# Variants of a minibinder against Enhancer of rudimentary

The target is Enhancer of rudimentary, from Mucoromycotina.

Target sequence: MSFHTILLVQPTNGANRTYSDFETIAATLDHVASLFEQKLQRENPRSGQIQYRAEDLFRFIDSYKEFVALVFDQTTQAYLPRDKEWIKDRLLAHFSQQNSAPSKHHNQSQQRQQQNNRSQSGRRW

Starting binder: NMSYSEILRKAAKHLAKKYNKPSREGIIEQFKLVIKYYKEMGDEEGAKEAEENLELLEEFFKKRQ

All structures and binding outcomes here are computed predictions, and none has been measured in an experiment.

## The target's strands and C-terminal tail

The starting binder is the first template, the design against which a mutant is compared. Its Gln30, in helix 2, lies against target Tyr79 and hydrogen-bonds to that residue's backbone. How does Gln30→Ile alter the interaction?

The predicted interaction is greatly diminished, and the mutant has no reliable placement on the target. Isoleucine's side chain cannot form hydrogen bonds, which probably costs the binder an anchor.

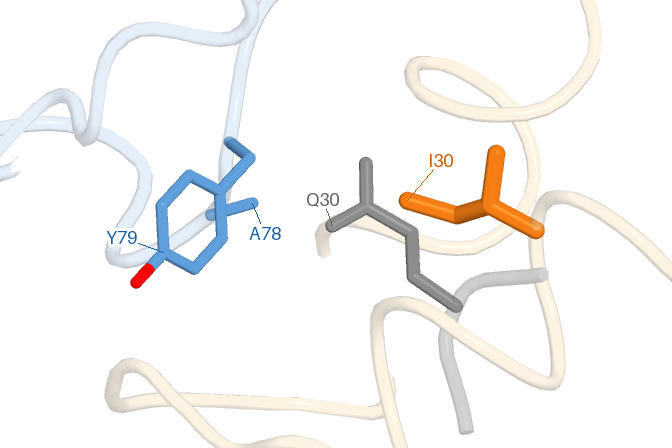
Gln30→Ile beside target Ala78 and Tyr79, with the old side chain in gray, the new one in orange and target residues in blue. These views use one predicted model apiece and draw its polar contacts as dashes; the description keeps to bonds found in a majority of the models.

In helix 3, binder Phe60 covers target Tyr19, Ser20 and Asp21. Does Phe60→Val outperform the template?

No, it is predicted to underperform, and its binding position becomes uncertain. Valine is likely too small to cover the stretch of strand that the ring spans.

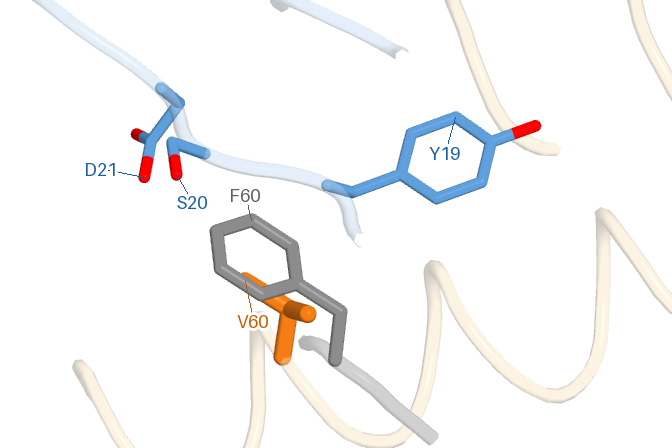
Phe60→Val with target Tyr19, Ser20 and Asp21.

Lys21, in a binder loop, only grazes target Phe72. What would you expect Lys21→Phe to do to binding strength?

Probably weaken it a great deal, since no convincing complex is modelled. So faint an original contact does not explain the loss.

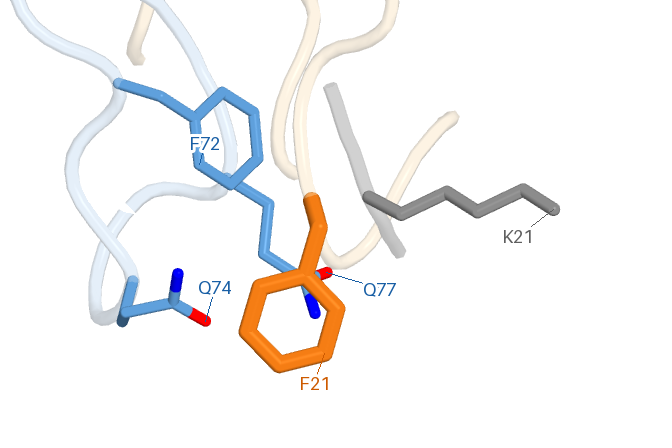
Lys21→Phe laid onto the template's pose, near target Phe72, Gln74 and Gln77.

Binder Tyr4, in helix 1, rests on Arg124 and Trp125 of the target's tail and shares a backbone hydrogen bond with Arg124. How does Tyr4→Phe stack up against the template?

It comes out far ahead in predicted binding and becomes the new template. Phe4, which lacks only the hydroxyl, holds no lasting target contact in this mutant. Binder Lys17 also loses its backbone bond to target Thr76, and binder Glu49 its salt bridge to target Arg124, so the contacts do not account for the gain.

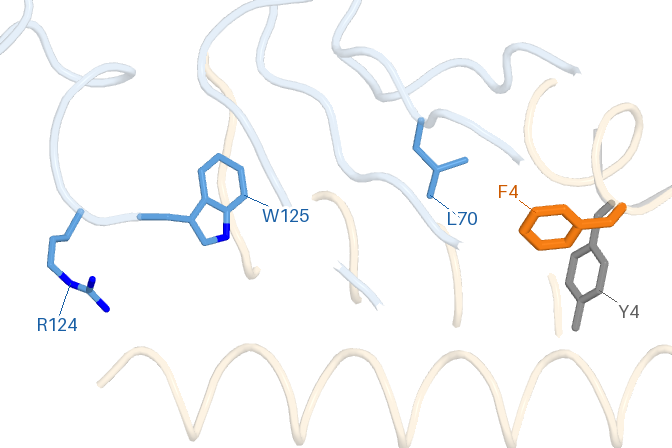
Tyr4→Phe with target Leu70, Arg124 and Trp125.

## Around target Tyr79 and Tyr19

With Phe4 carried forward, binder Gln30 still touches target Tyr79 and bonds to its backbone. What is the predicted effect of Gln30→Val?

Negative, and strongly so. The binder finds no dependable position, plausibly because valine has neither the reach nor the polar group needed to meet the target backbone.

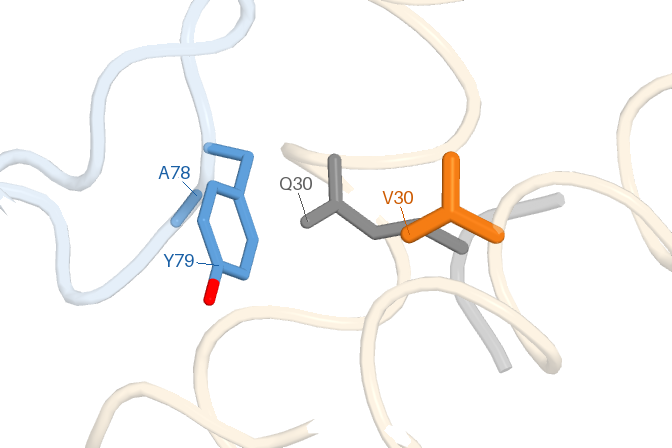
Gln30→Val next to target Ala78 and Tyr79.

Binder Leu56, in helix 3, sits against target Arg17 and Tyr19. How does Leu56→Val alter the interaction?

It leaves the modelled interaction about the same, and the template keeps leucine. Valine touches the same target residues, suggesting that a smaller nonpolar side chain is enough here.

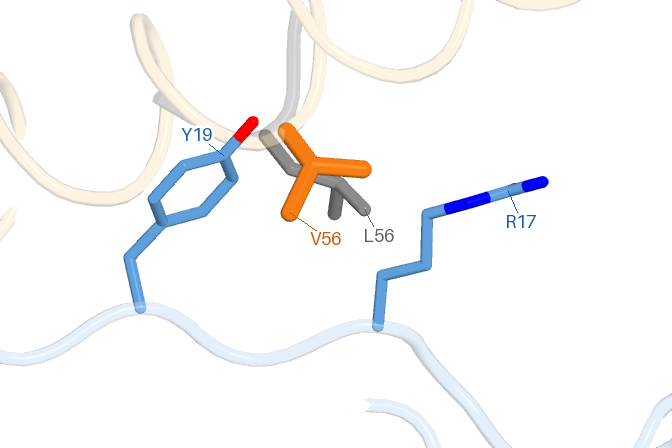
Leu56→Val with target Arg17 and Tyr19.

The binder's loop residue Lys17 now leans on target Gln77. Does Lys17→Thr outperform the template?

No, its predicted binding is weaker. Thr17 makes a backbone hydrogen bond with target Gln77, but this may not repay the loss of packing by lysine's long side chain.

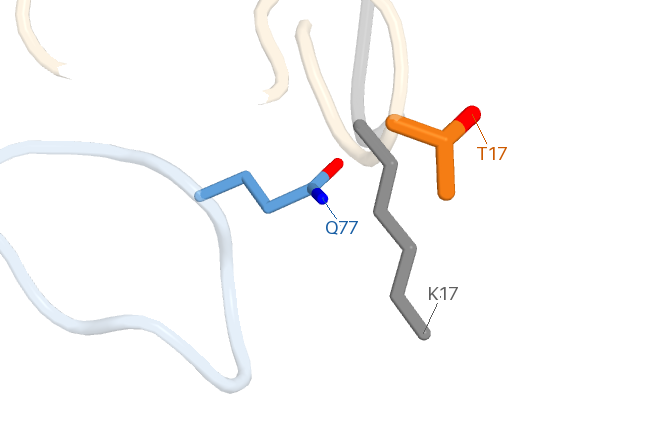
Lys17→Thr near target Gln77, with the template laid onto the mutant's pose.

Gln30→Asn keeps the amide with which the binder reaches the backbone of target Tyr79. What should it do to binding?

It is expected to weaken binding sharply, and no clear docking emerges. Asparagine is one carbon shorter, so the amide apparently has to sit at a particular distance from the helix.

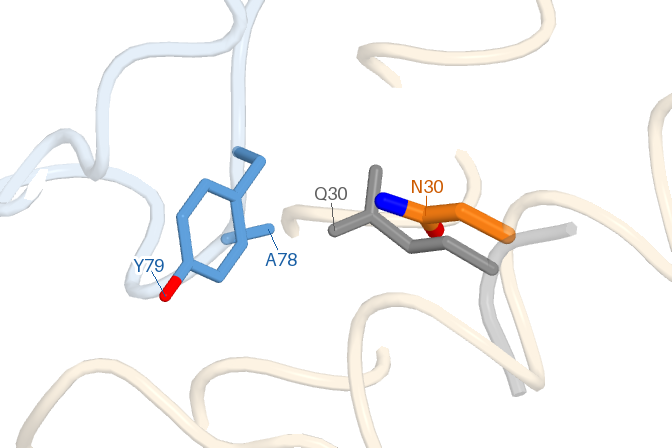
Gln30→Asn laid onto the template's pose, beside target Ala78 and Tyr79.

Phe60→Lys replaces the binder ring lying over target Tyr19, Ser20 and Asp21 with a positively charged chain. How does it compare with the template?

It falls far behind in predicted binding, without a well-defined complex. Lysine could in principle pair with target Asp21, but this patch seems to need a broad nonpolar face.

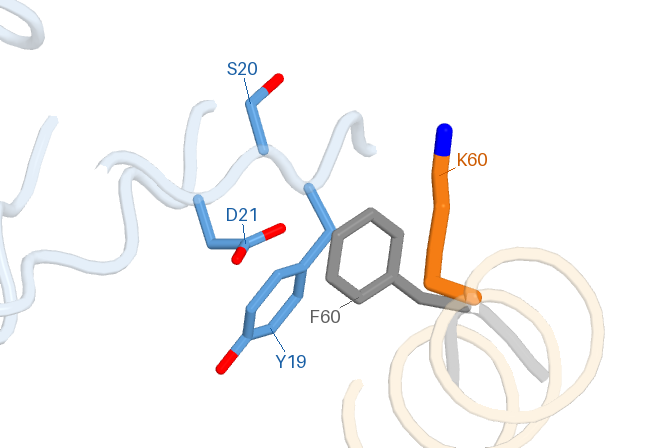
Phe60→Lys with target Tyr19, Ser20 and Asp21.

Gln30→His puts a polar ring where the binder's glutamine bonds to target Tyr79. What is the computed effect on binding?

Negative, by a wide margin, and the binder's placement is unresolved. Histidine can form hydrogen bonds, but likely not with the geometry needed here. Like isoleucine, valine and asparagine, it lacks glutamine's combination of length, flexibility and a terminal amide.

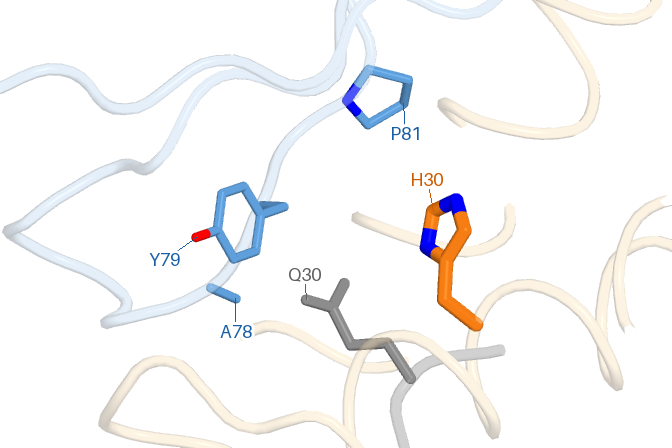
Gln30→His with target Ala78, Tyr79 and Pro81.

## The binder's first loop, the start of helix 2, and helix 3

Binder Pro22 nestles against target His4, Phe72 and Trp125. How does Pro22→Ala alter the interaction?

The predicted interaction is much diminished, with no trustworthy bound arrangement. Proline probably both fits these aromatic rings and stiffens the binder's loop, and alanine does less of each.

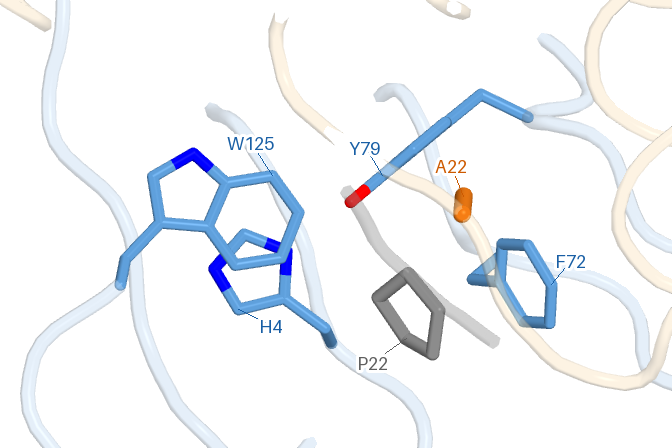
Pro22→Ala laid onto the template's pose, among target His4, Phe72, Tyr79 and Trp125.

Near the end of helix 3, binder Arg64 forms a salt bridge with target Asp21. Does Arg64→Val outperform the template?

No, it is predicted to bind far less well. Valine makes no stable target contact and the binder shifts, suggesting that the charge pair helps hold this helix in place.

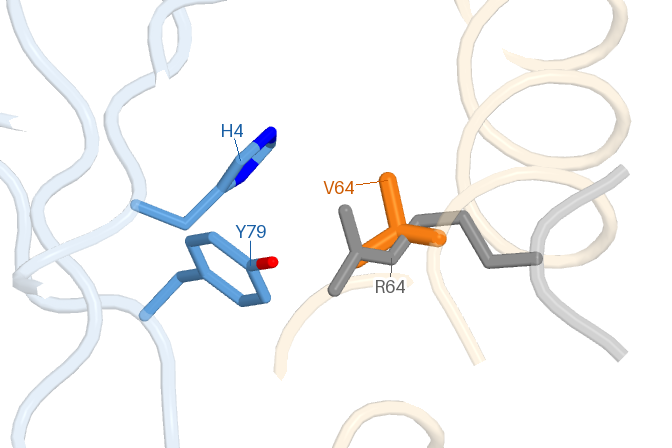
Arg64→Val with target His4 and Tyr79, the template laid onto the mutant's pose.

Binder Arg24, in helix 2, lies along target Trp125 and hydrogen-bonds to its backbone. What would you expect of Arg24→Tyr?

Probably weaker binding. In the modelled complex the binder moves and tyrosine keeps no regular contact with the target. A rigid ring may be less able than arginine to follow the end of the target's chain.

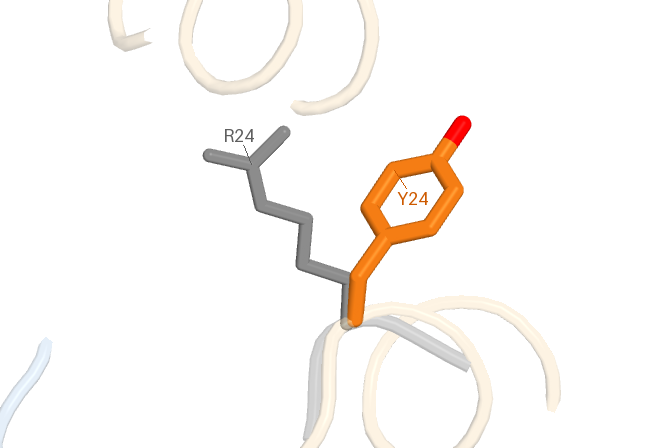
Arg24→Tyr, with the template laid onto the mutant's pose and no target residue near enough to draw.

Pro22→Trp brings a large aromatic group to the binder position that meets target His4, Phe72 and Trp125. Where does it stand against the template?

It is far behind in computed binding and cannot be placed with confidence. Since both a small and a large replacement fare poorly, proline's compact shape and backbone restraint probably matter more than surface area.

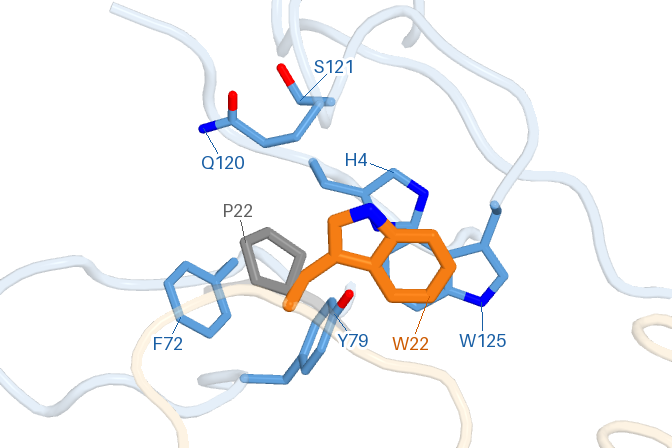
Pro22→Trp laid onto the template's pose, with target residues including His4, Phe72, Tyr79 and Trp125.

Leu56→Lys adds a charge where the binder rests on target Arg17 and Tyr19. What is its predicted effect?

Negative. Lys56 keeps contact with target Tyr19 but not Arg17, and binder Lys17 comes away from target Gln77. Repulsion from the target's arginine would explain why lysine costs something where neutral valine does not.

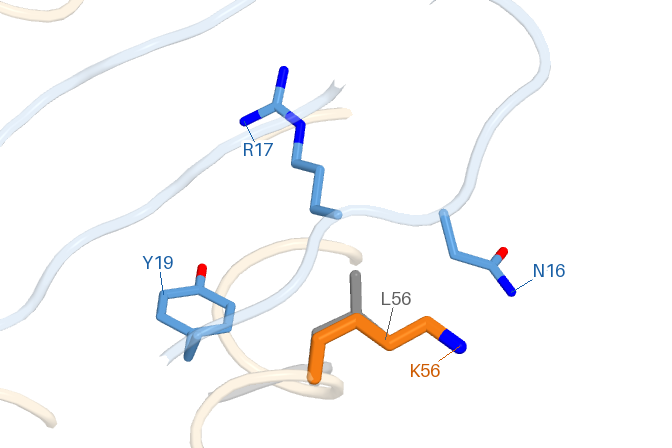
Leu56→Lys with target Asn16, Arg17 and Tyr19.

The neighboring binder residue, Leu57, also touches target Tyr19. How does Leu57→Phe alter the interaction?

The modelled interaction is severely diminished, and no settled binding mode appears. The larger, stiffer ring may not fit between helix 3 and the target's strands.

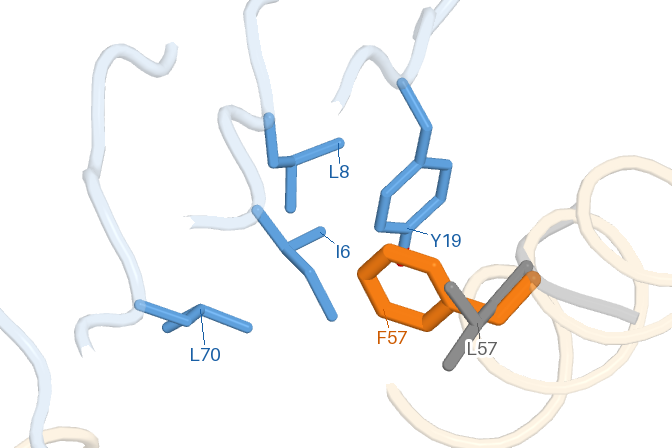
Leu57→Phe laid onto the template's pose, near target Ile6, Leu8, Tyr19 and Leu70.

## Binder helices 1 and 2

Binder Ile7, in helix 1, has no consistent contact with the target. Does Ile7→Ala outperform the template?

Yes, its predicted binding is far better, and this mutant, carrying both Phe4 and Ala7, becomes the template. Ala7 makes no consistent contact either, but binder Leu8 gains packing against target Leu70 and Trp125. Removing bulk may let helix 1 settle so that this neighbor fits more closely.

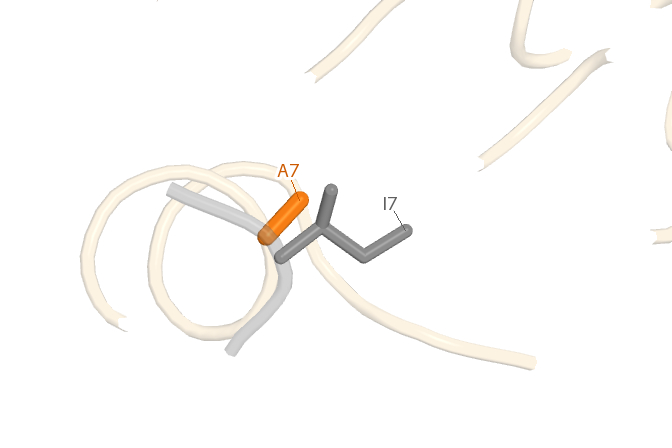
Ile7→Ala, with the earlier binder laid onto the mutant's pose and no target residue near enough to draw.

In this template, binder Ser5 touches target Pro81 and Trp125. What would you expect Ser5→Val to do to binding?

The prediction is that it weakens binding. The binder shifts, and Val5 meets target Val68 and Pro81. Binder Phe4 picks up target Leu8, while binder Ala16 touches target Thr76 and binder Lys17 bonds to that residue's backbone. Binder Arg9 also moves away from the like charge of target Arg82. However, binder positions 4, 5 and 8 all lose target Trp125, which probably outweighs these gains.

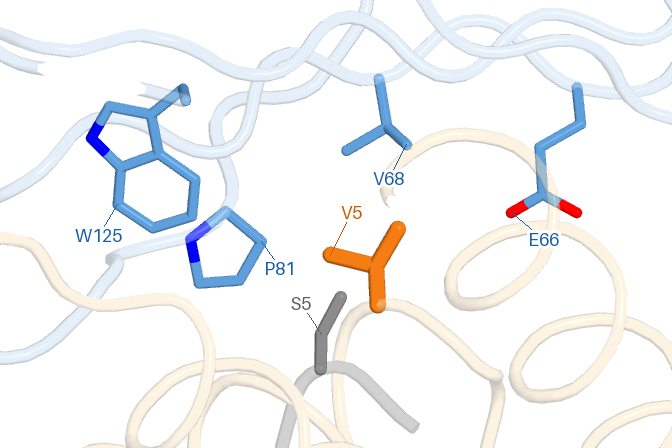
Ser5→Val with target Glu66, Val68, Pro81 and Trp125.

Binder Ile27, in helix 2, fits against target Ile6 and Tyr79. How does Ile27→Leu stack up against the template?

It trails far behind in predicted binding. Leu27 keeps target Tyr79 but loses Ile6, and binder Arg64 no longer packs against target Asp21. The two side chains are the same size, so the position of the branch likely decides the fit.

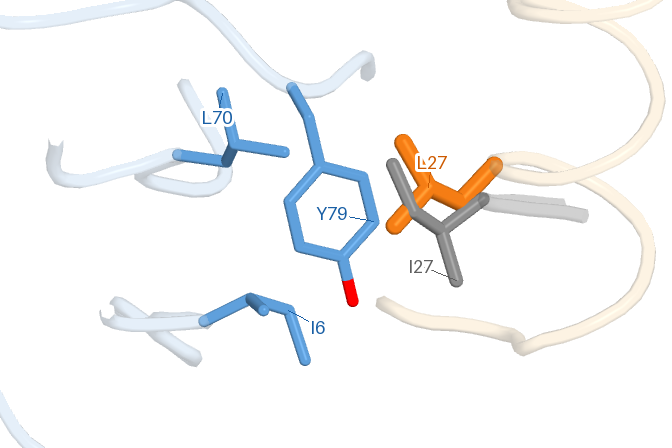
Ile27→Leu with target Ile6, Leu70 and Tyr79.

## The whole interface

Which design comes out best overall?

It is Tyr4→Phe + Ile7→Ala, which is predicted to bind far better than the starting design and has a confidently modelled interface.

Final binder: NMSFSEALRKAAKHLAKKYNKPSREGIIEQFKLVIKYYKEMGDEEGAKEAEENLELLEEFFKKRQ

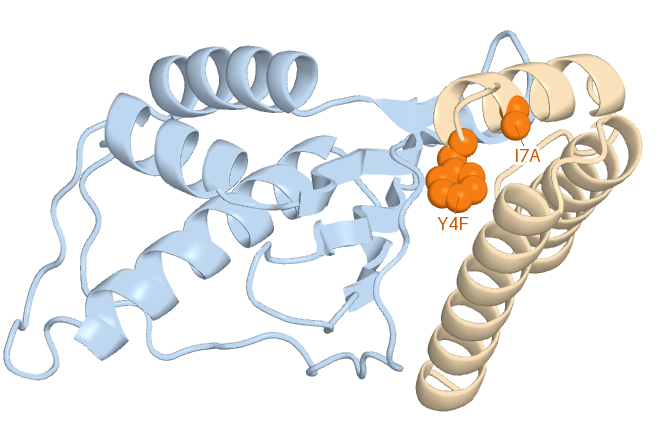
The final complex, with the target in pale blue, the binder in pale orange and the side chains from Tyr4→Phe + Ile7→Ala as orange spheres.

What does this target want from a binder?

The predictions favor a close fit along the target's strands. Around target Tyr79, that means glutamine at binder position 30 to reach the backbone, isoleucine at 27 to touch target Ile6 as well, and proline at 22 against target His4 and Phe72. Both loop lysines, 17 and 21, do better than their tested replacements.

Along target Arg17 to Asp21, they favor phenylalanine at binder position 60, leucine at 57, a nonpolar leucine or valine at 56, and arginine at 64 for the salt bridge.

Near the target's tail, they favor phenylalanine at binder position 4, small residues at 5 and 7, and keeping Arg24. In the final complex, binder Phe4, Ser5, Leu8 and Phe31 gather around target Trp125, while binder Asp43 and Glu49 pair with target Arg123. Of these, Leu8, Phe31 and the acidic residues are never varied, so their roles rest on the modelled structure alone.

The predictions disfavor shortening or replacing the amide at binder position 30, removing the ring at 60 or the proline at 22, adding bulk at 57, and placing a positive charge beside target Arg17. Even conservative changes can have large predicted effects, as can a change at a position with no steady target contact of its own.